Client: The target is a conserved virulence factor B-like winged helix domain-containing protein from Flavobacteriaceae, possibly one domain of a longer chain. The binder is an 88-residue minibinder. These are the starting sequences.
Target: MVASSRLSKFLNNESVNFRVNEEVSLLVYRRSELGWDVVVNNMHRGLIFNSDVFQKIQVGDALQGFVKQIRPDKKLDIVLQPMGLKALEPAADQIFQALQEQGGFLKLNDSSSPEEIRSLLSMSKKTFKKAVGTLYKDKKITLEEDGIYMVTKTP
Starting binder: SNIRINLVVMIRLALRALISGDDSIKDGYQLFKKVVKRLKKLRKKNKKEYKETIKELLDIIKEYQKEDLDEKQKKRIDKFEKKLEKMA

Computed backbone of the complex, before any changes:
């Protein structure tokens, strides 16, 4: 295919200079066996692996995402949710919103099953425990034997 | 400006898909469908930019039509061109 070598080489990864977890704009342009091919910041090639997709996406979607890593071939691995500390911030907000919707109480604790946590909050038990820890340190919740309480009445 | 840049990237990807053939053709048509949808939104917002953007997209299609294409590739690309010309 002669056209692919001369006209279709408009994406350029030679000078990528992203930090891990840096927020980027995405255009989804192709479904493949490994996942979804994307254009990053209208300029670079990237890939979202199937295992990193937790939301419905389709070709033509314009999304925000985050750099997971830069491969040796300079292609970008992309995720749709922030990793590490940024993931905890959304998870902490999600727990706090659930508390508000449930009148300031959730029947969840360290003994709750991973399945129960995933069913109620759509997160892993590992993420849940970290997010609860953040909310507790920020004095936004208290931890009791029967569950989690939003701080609105008593320390 | 960001809408125009996105549309340029989308049309180039769609045309690349139509030239590559096989499974990529479906993605090319889906991308073009989104280009048309976004152009209609742009027309409502900024008629001058809409006309300039369509002209730029047609110029890009003409670039691809200059390549040594087979009859199937030519027909697929001609559909995009005709659609945009009707909208211009």
């Amino acid at each position: 295919m002669v056209a692919s070598s001369r006209l279709s080489k408009f994406l350029n990864n030679e000078s990528v200079n992203f930090r891990v977890n840096e927020e980027v704009s995405l255009l989804v342009y192709r479904r493949s066996e490994l996942g979804w091919d994307v254009v990053v910041n209208n300029m670079h090639r990237g890939l979202i692996f199937n295992s990193d997709v937790f939301q419905k996406i389709q070709v033509g979607d314009a999304l925000q995402g985050f750099v997971k890593q830069i491969r040796p071939d300079k292609k970008l691995d992309i995720v749709l949710q922030p990793m590490g500390l940024k993931a905890l911030e959304p998870a902490a907000d999600q727990i706090f919103q659930a508390l508000q919707e449930q009148g300031g109480f959730l029947k969840l604790n360290d003994s709750s099953s991973p399945e129960e946590i995933r069913s109620l909050l759509s997160m892993s038990k590992k993420t849940f425990k970290k997010a609860v820890g953040t909310l507790y340190k920020d004095k936004k919740i208290t931890l009791e034997e029967d569950g989690i309480y939003m701080v609105t009445k008593t320390p | 400006s960001n809408i125009r840049i996105n549309l340029v990237v989308m049309i180039r990807l769609a045309l690349r898909a139509l030239i590559s053939g096989d499974d990529s053709i479906k993605d090319g048509y889906q991308l073009f469908k989104k280009v048309v949808k976004r152009l209609k939104k742009l027309r409502k917002k900024n008629k001058k930019e809409y006309k300039e953007t369509i002209k730029e997209l047609l110029d890009i299609i003409k670039e691809y039509q200059k390549e040594d294409l087979d009859e199937k590739q030519k027909k697929r690309i001609d559909k995009f061109e005709k659609k945009l010309e009707k909208m211009a």
How does the starting design sit on the target?

Consultant: Two binder helices do most of the work. On helix 1, Ile5 packs against the target's Asn42 and Asn6 hydrogen-bonds to that same residue. Val9 rests on target Val39, Met10 on Leu27, Arg12 on Phe10, and Leu13 on Phe10 and Tyr29. On helix 2, Asp27 packs against target Val59, Leu31 covers Tyr29 and Val59, and Lys34 forms a salt bridge with Asp61. From a binder loop, Glu67 pairs with the target's Arg6. All of this, structures and outcomes alike, is a structural model's prediction: plausible, but not tested by experiment.

Client: Take Ile19Asp, towards the end of helix 1. What does the isoleucine do there, and what does the replacement change?

Consultant: Ile19 has no lasting contact with the target, though the target's positively charged Arg6 is close by. With aspartate, predicted binding is clearly improved, and the variant becomes the baseline. Asp19 forms a salt bridge with target Arg6, and its backbone hydrogen-bonds to the same residue. Glu67 gives up its own salt bridge with Arg6, while Leu13 now also reaches target Val39. The likely reason is charge: an acid suits a spot beside an arginine better than an oily side chain does.

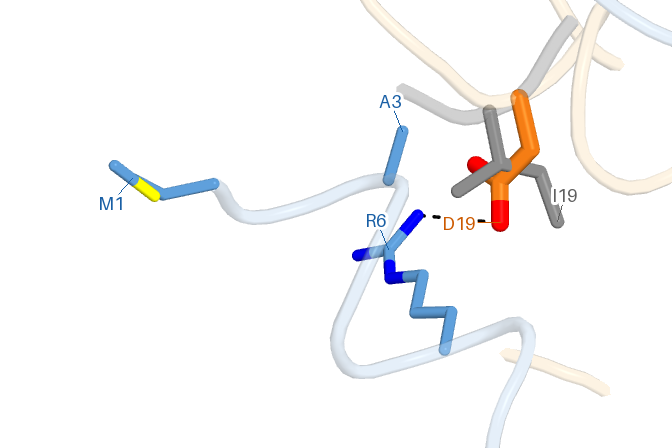
Close-up of Ile19Asp, with the old side chain in gray, the new one in orange and the target's Met1, Ala3 and Arg6 in blue. The close-ups each come from a single predicted structure, whose polar contacts are dashed; the text counts only contacts that most of the models share.

Client: Now Asn6Phe, on helix 1. The baseline's Asn6 hydrogen-bonds to target Asn42. Does an aromatic ring do better?

Consultant: It is expected to reduce affinity, so the baseline keeps Asn6. Phe6 packs against target Leu27 and Ala62, but the hydrogen bond to Asn42 is gone. A large, apolar ring is probably a poor match for a place next to a polar asparagine, even with two apolar neighbors to touch.

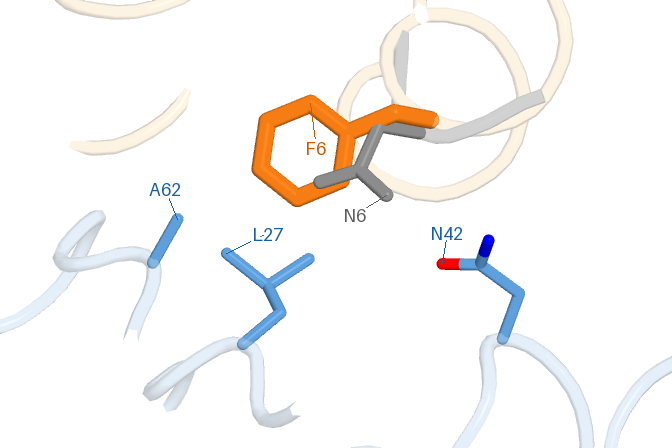
Close-up of Asn6Phe with the target's Leu27, Asn42 and Ala62.

Client: What about Asn6Val, which is apolar too but much smaller than phenylalanine? The same hydrogen bond to target Asn42 is at stake.

Consultant: Predicted binding is sharply reduced, and the replacement is dropped. The model finds no placement of this variant that can be trusted, so there are no new contacts to interpret. Valine's side chain cannot hydrogen-bond, which may be why it fails to stand in for asparagine beside Asn42.

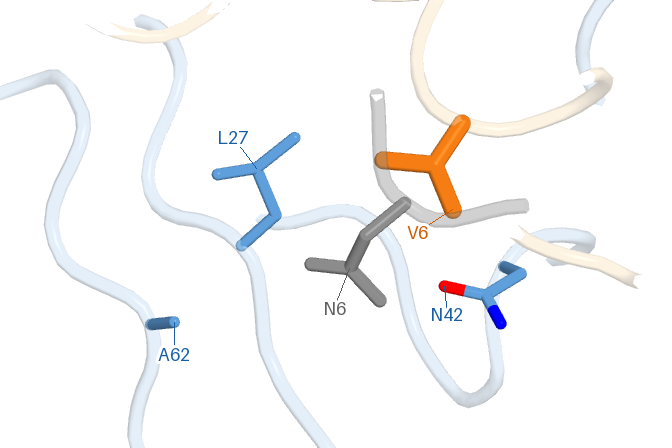
Close-up of Asn6Val with the target's Leu27, Asn42 and Ala62.

Client: Leu13, in the middle of helix 1, packs on target Phe10, Tyr29 and Val39 in the baseline. What follows from Leu13Gly?

Consultant: A large loss: the variant is expected to reduce affinity severely, and the baseline stands. The predicted complex is too uncertain to show where residue 13 ends up. Glycine has no side chain to offer the three target residues that leucine covers, and that missing apolar bulk is the probable cause.

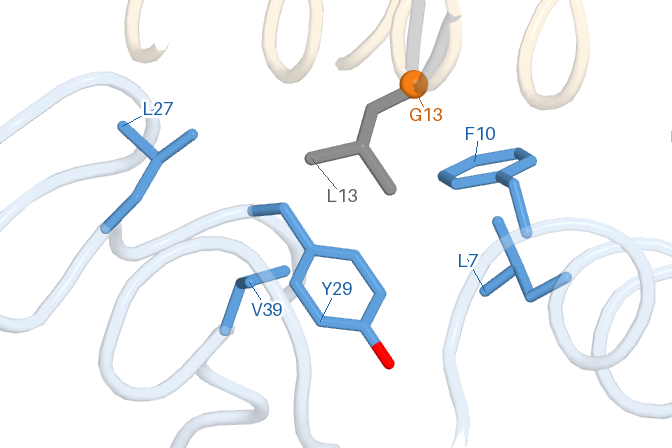
Close-up of Leu13Gly, laid onto the earlier design's pose, with the target's Leu7, Phe10, Leu27, Tyr29 and Val39.

Client: Back to position 19. Asp19 holds target Arg6 through a salt bridge and a backbone hydrogen bond. Does Asp19Glu, with the same charge on a longer side chain, matter?

Consultant: Predicted binding is essentially unchanged, and the baseline keeps aspartate. Yet Glu19 shows no lasting contact with the target, so the contacts do not explain why nothing is lost. Perhaps a negative charge in the neighborhood of Arg6 is enough without a fixed pairing.

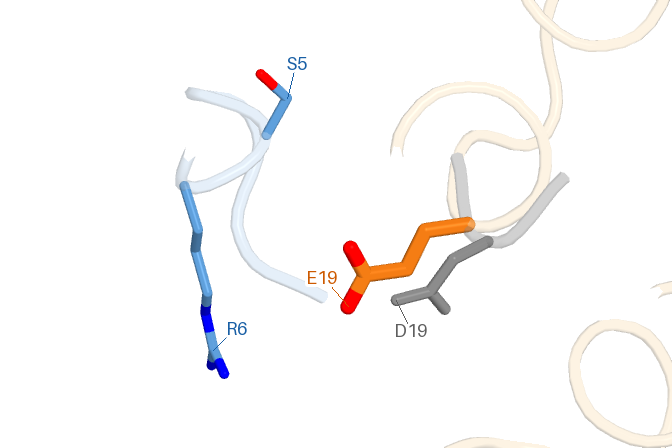
Close-up of Asp19Glu with the target's Ser5 and Arg6.

Client: On helix 2, Lys34 packs on target Gly60 and forms a salt bridge with Asp61. What does Lys34Asp do?

Consultant: It reverses the charge, and predicted binding is drastically reduced. The baseline keeps its lysine. No dependable arrangement of the complex emerges, so the new contacts are unknown. The simplest inference is that an aspartate here faces the target's Asp61 with like charge, turning an attraction into a repulsion.

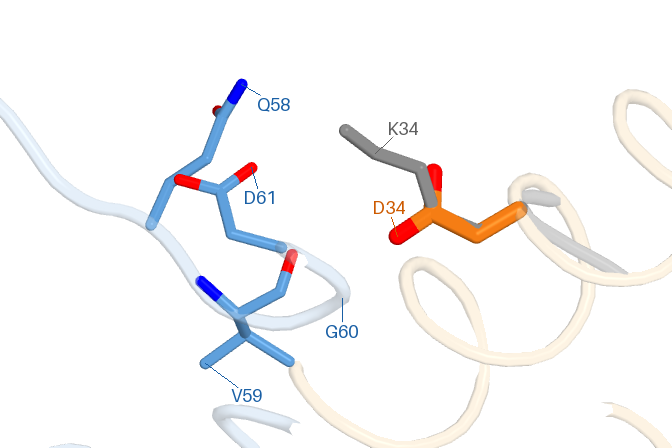
Close-up of Lys34Asp, laid onto the earlier design's pose, with the target's Gln58, Val59, Gly60 and Asp61.

Client: Leu13Met seems a gentler change than glycine, since methionine is also apolar and of similar size. Does it keep the hold on target Phe10, Tyr29 and Val39?

Consultant: It does keep all three, yet predicted binding is reduced, and leucine remains in the baseline. Contacts at position 13 therefore do not account for the drop. Elsewhere, binder Asn6 loses its hydrogen bond to target Asn42, which may contribute. Methionine's more flexible side chain may also fill the same space less well, but that is a guess.

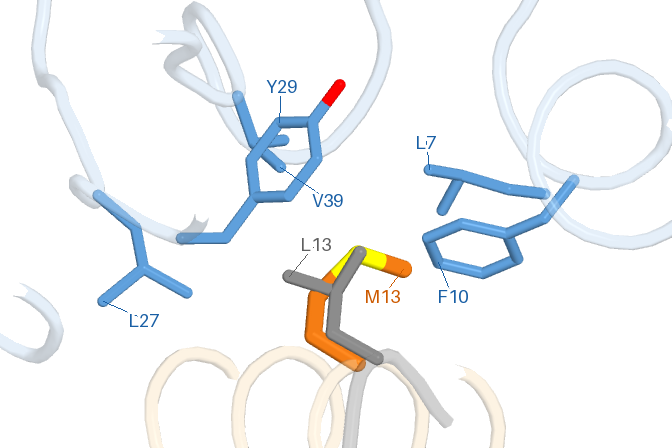
Close-up of Leu13Met with the target's Leu7, Phe10, Leu27, Tyr29 and Val39.

Client: Then Asn6Tyr. Tyrosine is aromatic but carries a hydroxyl group, so it could in principle still hydrogen-bond where Asn6 meets target Asn42.

Consultant: Even so, the variant is expected to reduce affinity by a wide margin, and Asn6 stays. The model cannot place it with any certainty, so whether the hydroxyl finds a partner is unknown. Being able to hydrogen-bond is evidently not enough in the predictions; tyrosine's much greater size is the likelier obstacle.

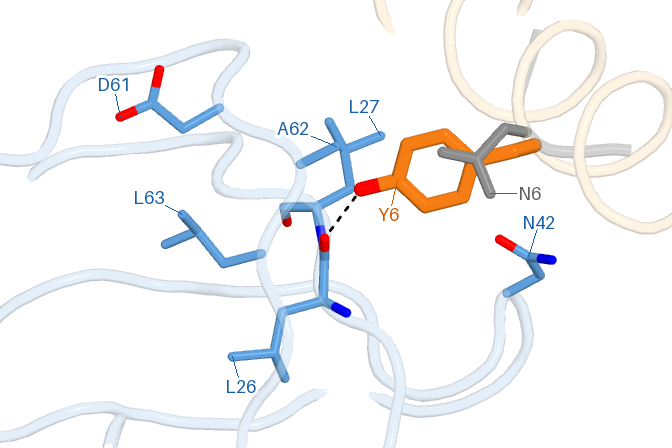
Close-up of Asn6Tyr with the target's Leu26, Leu27, Asn42, Asp61, Ala62 and Leu63.

Client: And Leu13Ala, which leaves a small apolar side chain facing target Phe10, Tyr29 and Val39?

Consultant: Predicted binding falls steeply, and the baseline does not change. Here too the modelled complex is unreliable, leaving no contacts to describe. Alanine is apolar, so polarity is not the problem; it is probably too short to fill the space that leucine occupies.

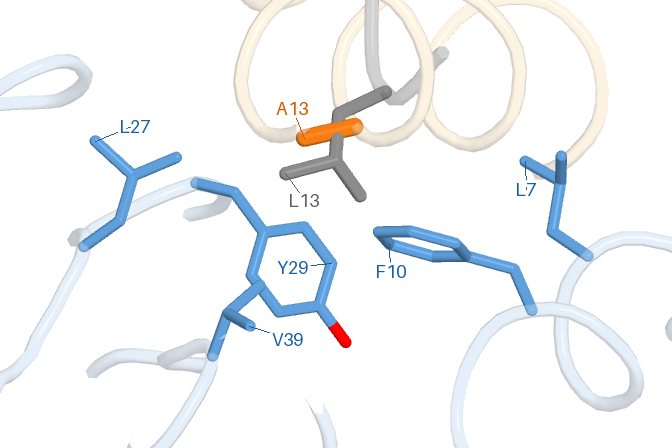
Close-up of Leu13Ala with the target's Leu7, Phe10, Leu27, Tyr29 and Val39.

Client: Met10, on helix 1, packs against target Leu27. Met10Ser swaps that for something small and polar. What is the effect?

Consultant: Predicted binding is clearly improved, and Ser10 enters the baseline. The contacts do not explain it. Ser10 only grazes target Leu27, Asn6 no longer hydrogen-bonds to Asn42, and Leu13 loses its touch on Val39. On paper the interface looks thinner, so the cause of the gain stays open.

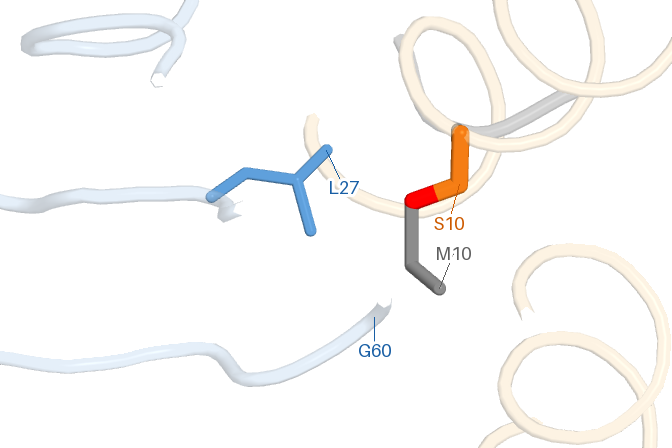
Close-up of Met10Ser with the target's Leu27 and Gly60.

Client: With Ser10 in place, Asn6 makes only light contact with target Leu27, Asn42 and Ala62. Does Asn6Phe fare differently against this baseline?

Consultant: It is expected to reduce affinity, and this time the loss is large; the baseline keeps Asn6. Phe6 packs more firmly on all three of those target residues, so extra contact does not bring better predicted binding. No hydrogen bond is being given up here either, which points back to the ring itself: large and apolar beside a polar asparagine.

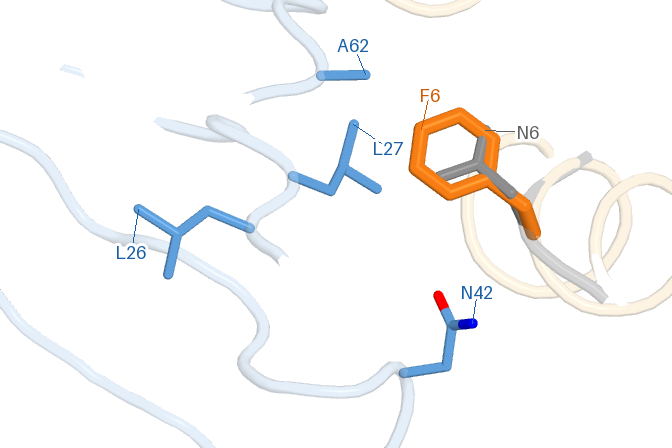
Close-up of Asn6Phe, made in the Ser10 baseline, with the target's Leu26, Leu27, Asn42 and Ala62.

Client: Arg16 on helix 1 packs on target Arg6 but also sits near the positive charges of Arg6 and Lys9. What does Arg16Ser do?

Consultant: Predicted binding is again clearly improved, and the variant is the new baseline. Ser16 makes only faint contact with target Ala3, Arg6 and Leu7. Meanwhile Leu13 packs on Leu27 and Val39 as well, and Asp19 now packs on Arg6. Relief from like-charge repulsion is the probable reason.

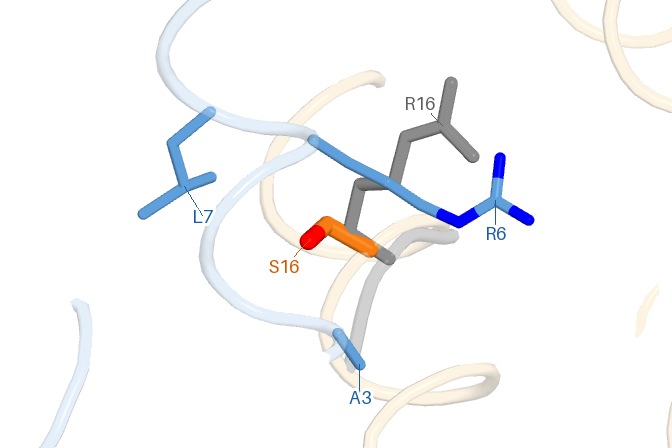
Close-up of Arg16Ser with the target's Ala3, Arg6 and Leu7.

Client: Near the start of helix 1, Ile5 packs on target Asn42. Is Ile5Met any different?

Consultant: Hardly: predicted binding is unchanged, and the baseline keeps isoleucine. Met5 packs on the same Asn42. Both side chains are apolar and of similar size, which plausibly makes them interchangeable here.

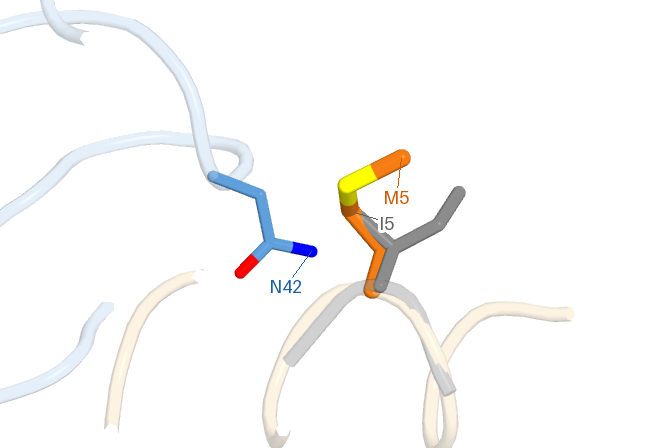
Close-up of Ile5Met with the target's Asn42.

Client: Arg12 lies against target Phe10. What of Arg12Lys?

Consultant: Predicted binding stays about level, so arginine is retained. Lys12 packs on Phe10 just as Arg12 does. Both are long and positively charged, and that shared character seems to be enough at this position.

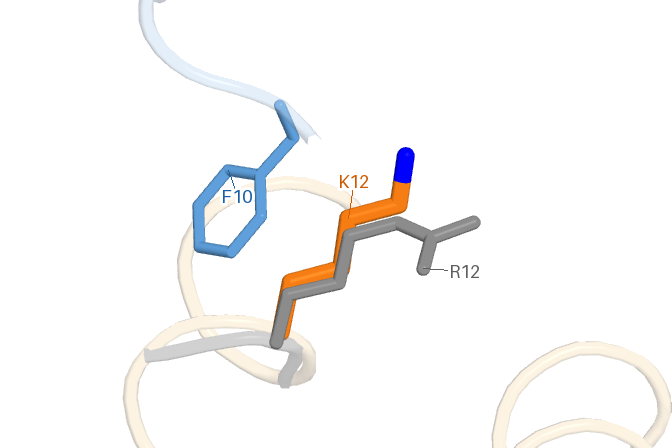
Close-up of Arg12Lys with the target's Phe10.

Client: On helix 2, the side chain of Arg38 hydrogen-bonds to the backbone of target Gly60. Can Arg38Gln, polar but shorter and uncharged, replace it?

Consultant: Not in the predictions: the variant is expected to reduce affinity, and the baseline keeps Arg38. Gln38 has no lasting contact with the target. Glu67 gains a salt bridge with target Lys9, but that does not make up the difference. The lost hydrogen bond to Gly60 is the likely cause, with glutamine perhaps too short to restore it.

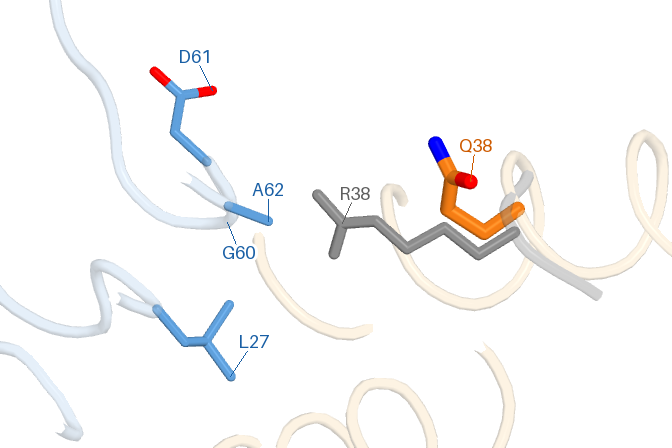
Close-up of Arg38Gln with the target's Leu27, Gly60, Asp61 and Ala62.

Client: Where does that leave the best design?

Consultant: The overall best is the baseline carrying Ile19Asp, Met10Ser and Arg16Ser, and its predicted binding is far better than the starting design's.
Final binder: SNIRINLVVSIRLALSALDSGDDSIKDGYQLFKKVVKRLKKLRKKNKKEYKETIKELLDIIKEYQKEDLDEKQKKRIDKFEKKLEKMA

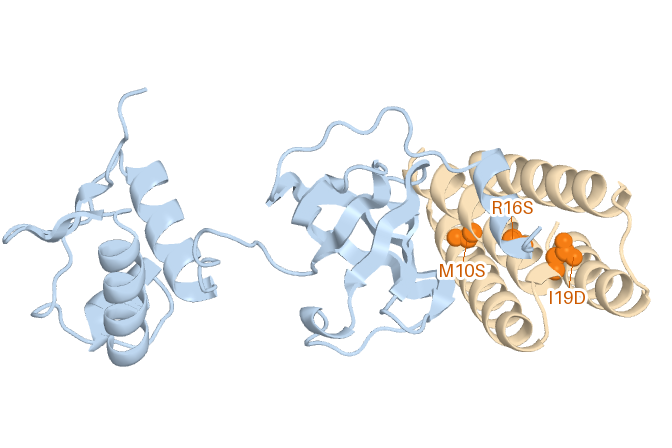
The whole final complex, with the target in pale blue, the binder in pale orange and the side chains that differ from the start as orange spheres.

Client: What, then, does this target want from a binder?

Consultant: The predictions favor an apolar core with matched charges around it. At the center, position 13 calls for leucine, which covers target Phe10, Leu27, Tyr29 and Val39; glycine, alanine and even methionine all do worse. Position 6, near target Asn42, favors asparagine, small and polar, over phenylalanine, valine or tyrosine. Position 5 accepts isoleucine or methionine, and position 12 accepts arginine or lysine against Phe10.

Charge matters at the edges. Near target Arg6, an acid at position 19 is favored, aspartate or glutamate about equally, while position 16 does better with serine than with another positive charge. On helix 2, Lys34 suits target Asp61 and an acid there is strongly disfavored; Arg38 is worth keeping for its hydrogen bond to Gly60. Serine is also preferred over methionine at position 10, though the contacts give no reason. Val9, Asp27, Gln30, Leu31 and Glu67 touch the target in the final model too, but no replacement tests them.

What the predictions advise against is trimming Leu13, placing like charges face to face, and adding bulk at position 6 merely to gain contact.